Q: A loop aspartate on the DGC domain protein from Methanosarcinales lies close to both an arginine and a glutamate of an antibody Fv.

The target sequence is: MTDNNCCCSSVVGIFPCSGGSNVGQLANQAAIEMTKNGKGNMMCTVGIGGRIAGLMKSAEGVDEIVAIDGCPLNCAKKTLKNAGIDVNEHVIITELGIKKNKDLDLKQEQVNEVLEKINS

The starting Fv is: VH: EVQLLESGGGLVQPGGSLRLSCAASGFTGDLGRMSWVRQAPGKGLEWVSSISGDGGVIYYADSVKGRFTISRDNSKNTLYLQMNSLRAEDTAVYYCARLGPEESDTSDENHVWGQGTTVTVSS VL: QAVLTQPASLSASPGASASLTCTLRSGISVEYKRIYWYQQKPGSPPQYLLRYMSDSAKQQGSGVPSRFSGSKDASANAGILLISGLQSEDEADYYCMIARLGEIVFGGGTKLTVL

How should I read the trials?

A: Every structure and every change in binding here is computed rather than measured. Numbering is sequential along each chain, and each trial is made on, and compared with, the best design so far.

Q: What does the first trial, heavy-chain V57Y, do?

A: The valine, in CDR-H2, rests against target V11. The mutation is predicted to be helpful and is carried forward. Tyrosine meets target S10 and G40, so its broad ring probably covers these loops better.

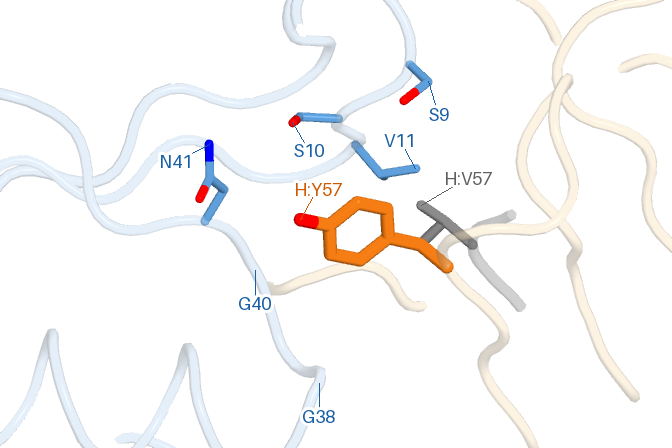
Heavy-chain V57Y near target S10, V11 and G40, with the old side chain gray, the new one orange and target residues blue. Each close-up shows one of several predicted models, with close polar atoms joined by dashes; some don't hold up in repeat predictions, and the text doesn't count them.

Q: And heavy-chain R33K?

A: This CDR-H1 arginine touches target V11 and forms a salt bridge with that loop aspartate, target D63. The swap is predicted to be harmless, but brings no gain, so arginine stays. Lysine makes both contacts, suggesting that either positive side chain serves.

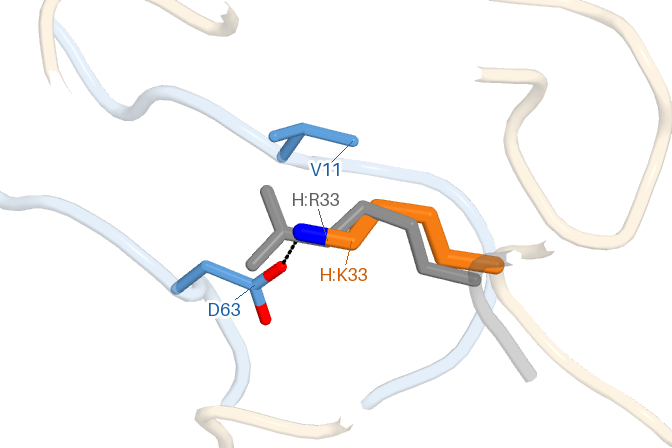
Heavy-chain R33K beside target V11 and D63.

Q: What about light-chain Y32P?

A: In CDR-L1, the tyrosine hydrogen-bonds to target K77 and lies against K77, V87 and N88. Predicted binding is about the same, and tyrosine remains. Proline touches only target N88, but new contacts may compensate: heavy-chain P101 with target D63, and light-chain M53 with target D86.

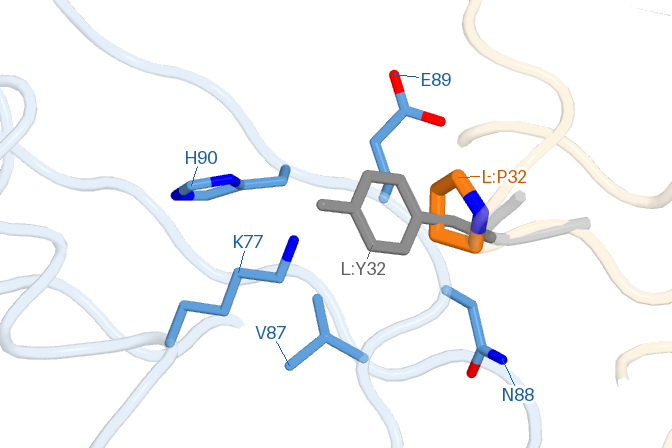
Light-chain Y32P with target K77, V87, N88 and H90.

Q: Heavy-chain E102R reverses a charge. What follows?

A: The CDR-H3 glutamate only grazes target D63. This variant is a better predicted binder and becomes the best design so far. Arginine reaches target G61, and light-chain Y32 gains contact with target H90. A positive charge probably suits the acidic surroundings better.

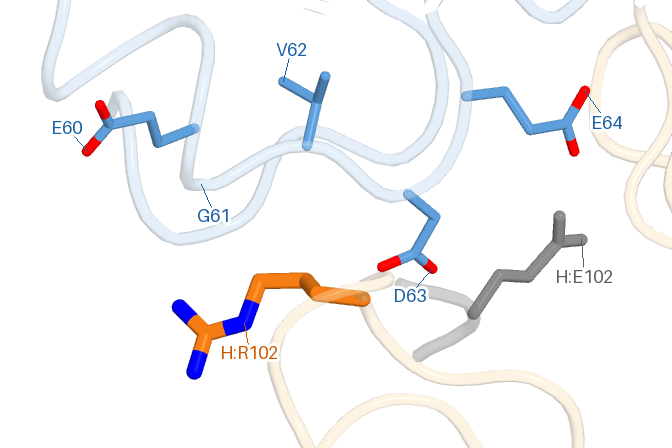
Heavy-chain E102R near target E60, G61, D63 and E64.

Q: And the opposite reversal, heavy-chain R33D?

A: The arginine still touches target V11 and pairs with D63. The mutation is predicted to be harmful and is dropped. Aspartate loses both contacts and sits near target D63, where the like charges presumably repel.

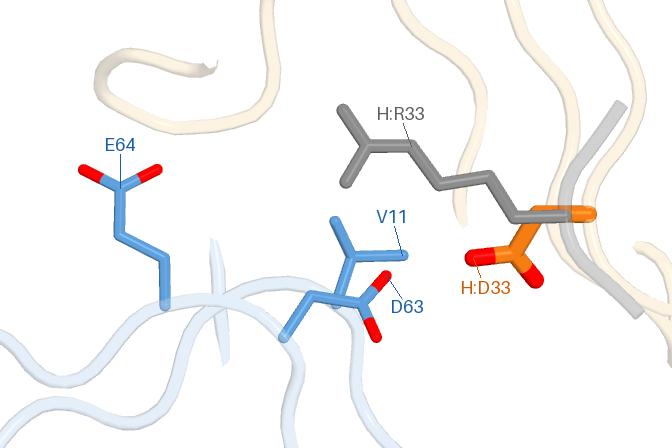
Heavy-chain R33D with target V11, D63 and E64.

Q: How does heavy-chain Y57L fare?

A: The tyrosine lies across target S10 and G40. With leucine, predicted binding is far weaker, so tyrosine stays. Leucine touches target G38 and G40, while light-chain contacts disappear, including the salt bridge from light-chain R100 to target E89. The ring may help seat the whole Fv.

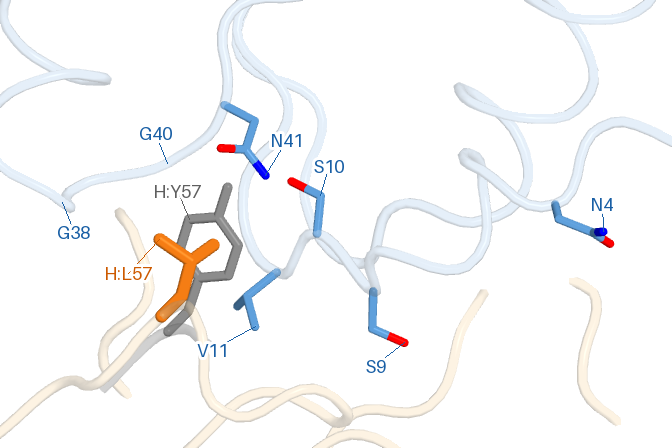
Heavy-chain Y57L among target S10, G38 and G40.

Q: What happens with heavy-chain R102M?

A: The arginine rests on target G61. Methionine is disfavored by the calculation and is not kept. It finds no stable contact, which suggests that a long side chain needs positive charge here.

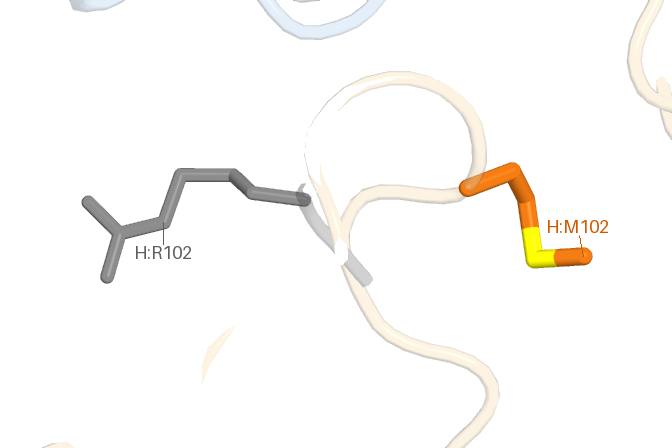
Heavy-chain R102M, with the old binder laid onto the new pose and no target residue close enough to draw.

Q: What about heavy-chain P101L + light-chain A57K?

A: The CDR-H3 proline just brushes target D63, as the CDR-L2 alanine does target D86. The pair is predicted to be highly advantageous, and both mutations are carried forward. Leucine settles against target D63, while lysine forms a salt bridge with target D86 and hydrogen-bonds to the backbone of target G84. These gains apparently outweigh heavy-chain E103 coming near the like-charged target D86, though neither mutation can be credited alone.

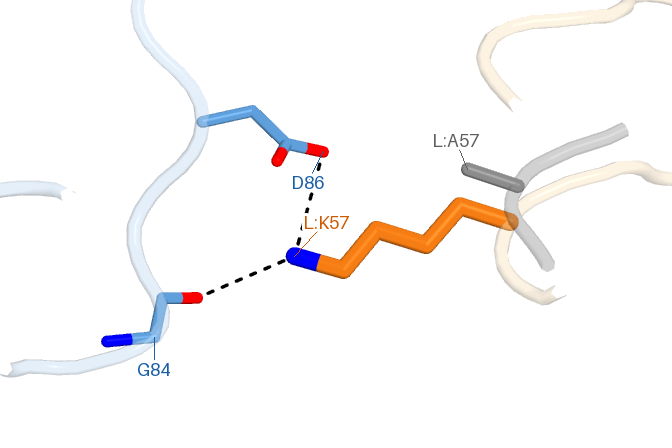
Light-chain A57K beside target G84 and D86.

Q: What does heavy-chain Y57Q do?

A: The tyrosine now covers target S10, V11 and G40. Glutamine gives a poorer predicted binder and is set aside. It keeps those contacts and adds hydrogen bonds to the target backbone at V11 and V12, but light-chain R100 loses its salt bridge. The added bonds seem not to make up for the ring.

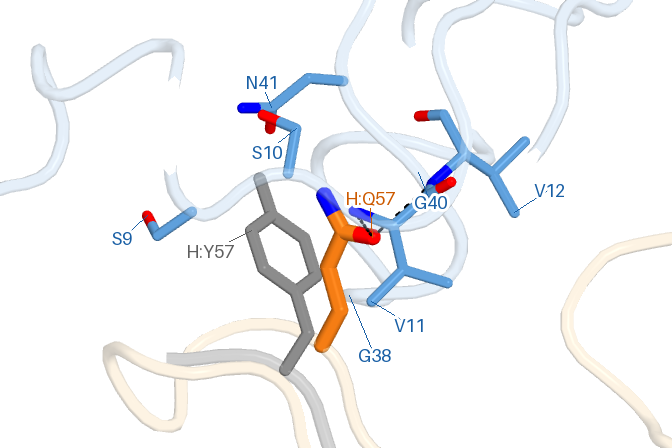
Heavy-chain Y57Q with target S10, V11, V12 and G40.

Q: And heavy-chain G56Y + Y57E?

A: The CDR-H2 glycine has no lasting contact, and the tyrosine touches target S10, V11 and G40. Predicted binding is weaker, so neither mutation is kept. Heavy-chain Y56 hydrogen-bonds to target T35, and heavy-chain E57 to target V11, V12, G40 and N41, yet the light-chain R100 salt bridge goes again. Burying a charge may be costly, but the two effects cannot be separated.

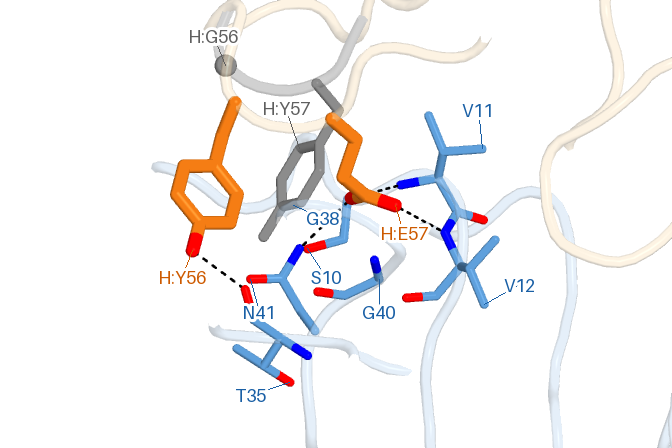
Heavy-chain G56Y + Y57E near target V11, V12, T35, G38, G40 and N41.

Q: What comes of light-chain K33A + R100L?

A: Both residues form salt bridges with target E89. The CDR-L1 lysine also hydrogen-bonds to target N88, and the CDR-L3 arginine to target E64 and S120. The pair is predicted to be severely damaging and is discarded. Alanine holds no contact, and leucine only skims target E64 and E89. Losing this polar network is the likely cause, with each mutation's share unknown.

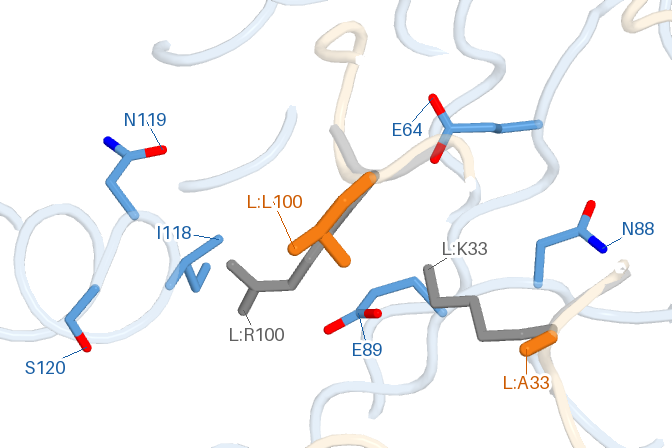
Light-chain K33A + R100L with target E64, N88, E89 and S120.

Q: How about heavy-chain G53Q + Y59V?

A: In CDR-H2, the glycine hardly reaches target S9, while the tyrosine lies on target V11 and K39 and hydrogen-bonds to the latter's backbone. The calculation disfavors the pair, so the design is unchanged. Neither new residue holds a contact, and heavy-chain Y57 leaves target S10 and G40 for K39. The missing tyrosine plausibly matters, though this trial does not isolate it.

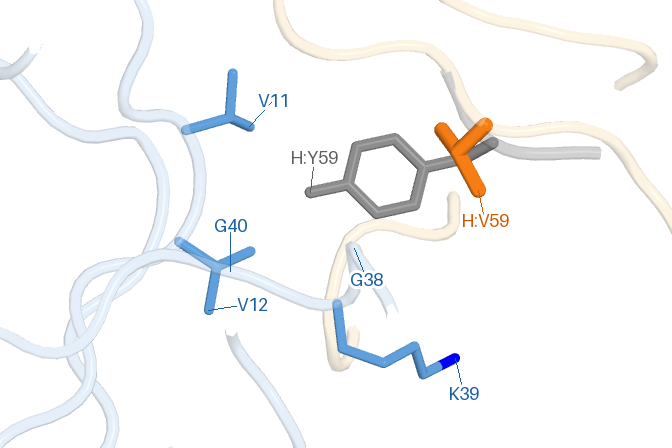
Heavy-chain Y59V near target V11, K39 and G40.

Q: What does heavy-chain L101F change?

A: The leucine sits against target D63. Phenylalanine is predicted to be tolerated, with no clear gain, and leucine stays. The ring touches the same residue, and heavy-chain R102 gains a salt bridge to it, perhaps offset by a lost hydrogen bond between light-chain Y32 and target N88.

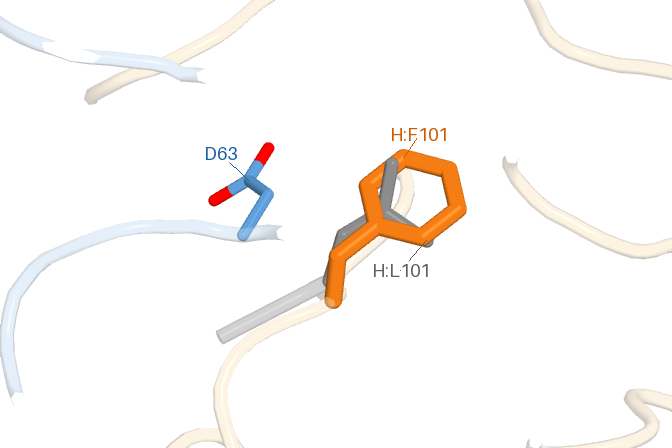
Heavy-chain L101F beside target D63.

Q: And heavy-chain L101H + light-chain A99L?

A: The leucine touches target D63, and the CDR-L3 alanine touches target E64. This is a poorer predicted binder and is not adopted. Histidine still meets target D63, and the new leucine meets both acids, but light-chain R100 loses its backbone hydrogen bond to target E64. Crowding is possible, though either mutation could be responsible.

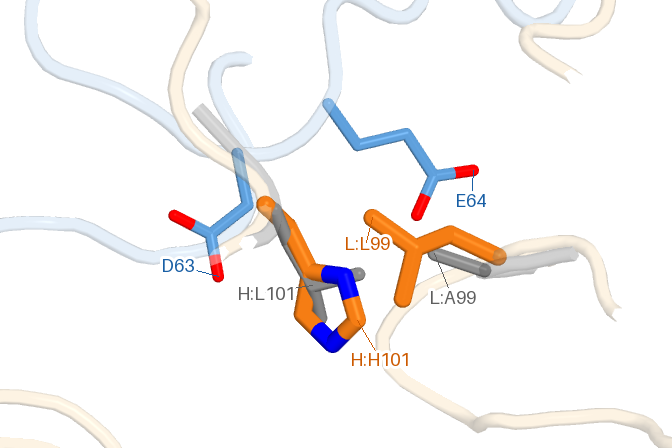
Heavy-chain L101H + light-chain A99L with target D63 and E64.

Q: What about heavy-chain G56S?

A: The glycine makes no consistent contact. Predicted binding is essentially unchanged, so it remains. Serine merely grazes target S9, probably too lightly to matter.

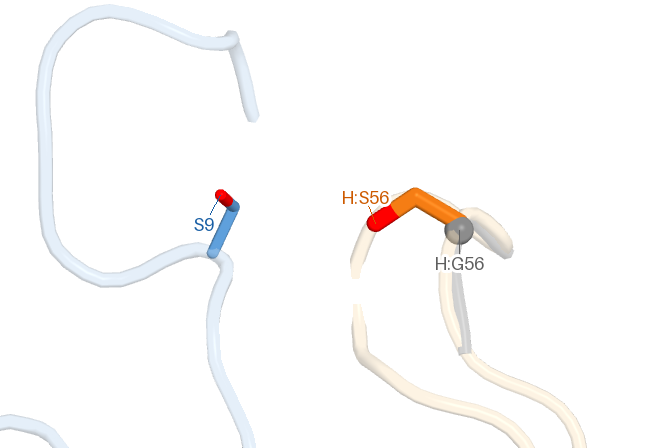
Heavy-chain G56S near target S9.

Q: How does light-chain L101W do?

A: This CDR-L3 leucine lies against target E89 and I118, and its backbone hydrogen-bonds to target E64. The mutation is predicted to be neutral, and leucine is retained. Tryptophan additionally reaches target V12, I14, M34 and V66, while heavy-chain R33 loses touch with target V11. The contacts do not explain why so much added packing brings no gain.

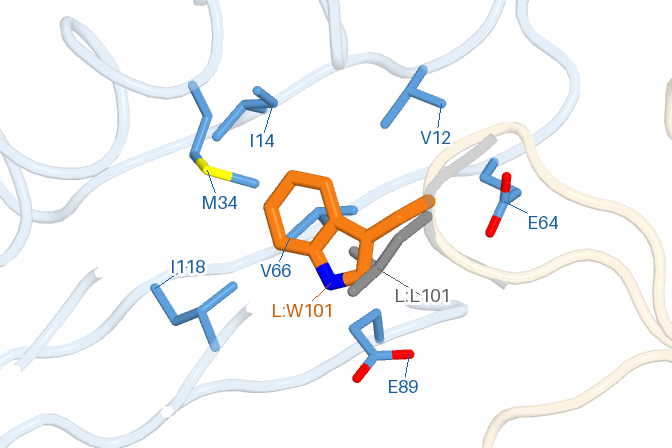
Light-chain L101W among target V12, I14, M34, V66, E89 and I118.

Q: Which design is best overall?

A: The one with heavy-chain V57Y + P101L + E102R and light-chain A57K. Its predicted binding is far stronger than that of the start, and its interface is modelled with confidence.

Its sequence is: VH: EVQLLESGGGLVQPGGSLRLSCAASGFTGDLGRMSWVRQAPGKGLEWVSSISGDGGYIYYADSVKGRFTISRDNSKNTLYLQMNSLRAEDTAVYYCARLGLRESDTSDENHVWGQGTTVTVSS VL: QAVLTQPASLSASPGASASLTCTLRSGISVEYKRIYWYQQKPGSPPQYLLRYMSDSKKQQGSGVPSRFSGSKDASANAGILLISGLQSEDEADYYCMIARLGEIVFGGGTKLTVL

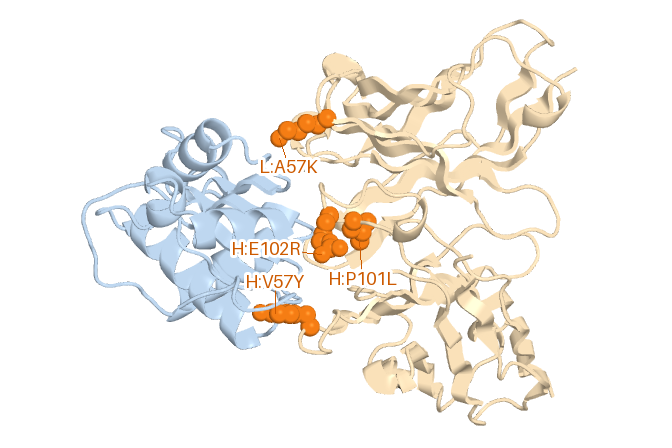
The whole final complex, with the target pale blue, the binder pale orange and side chains that differ from the start as orange spheres.

Q: What does this target want from a binder?

A: The predictions favor positive side chains facing its acids: arginine or lysine at heavy-chain 33 and arginine at heavy-chain 102 around target D63, and light-chain K33 and R100, tested together, at target E89. They also favor the pairing of light-chain K57 at target D86 with leucine or phenylalanine at heavy-chain 101. The CDR-L3 backbone holds target E64, and tyrosine covers the target loops around S10, V11, K39 and G40 from heavy-chain 57 and probably needs to stay at heavy-chain 59 too.

They disfavor acidic side chains near target D63, removing both positive partners of target E89, and replacing the heavy-chain Y57 ring with an aliphatic or polar side chain. Extra hydrogen bonds or extra bulk alone do not ensure stronger predicted binding.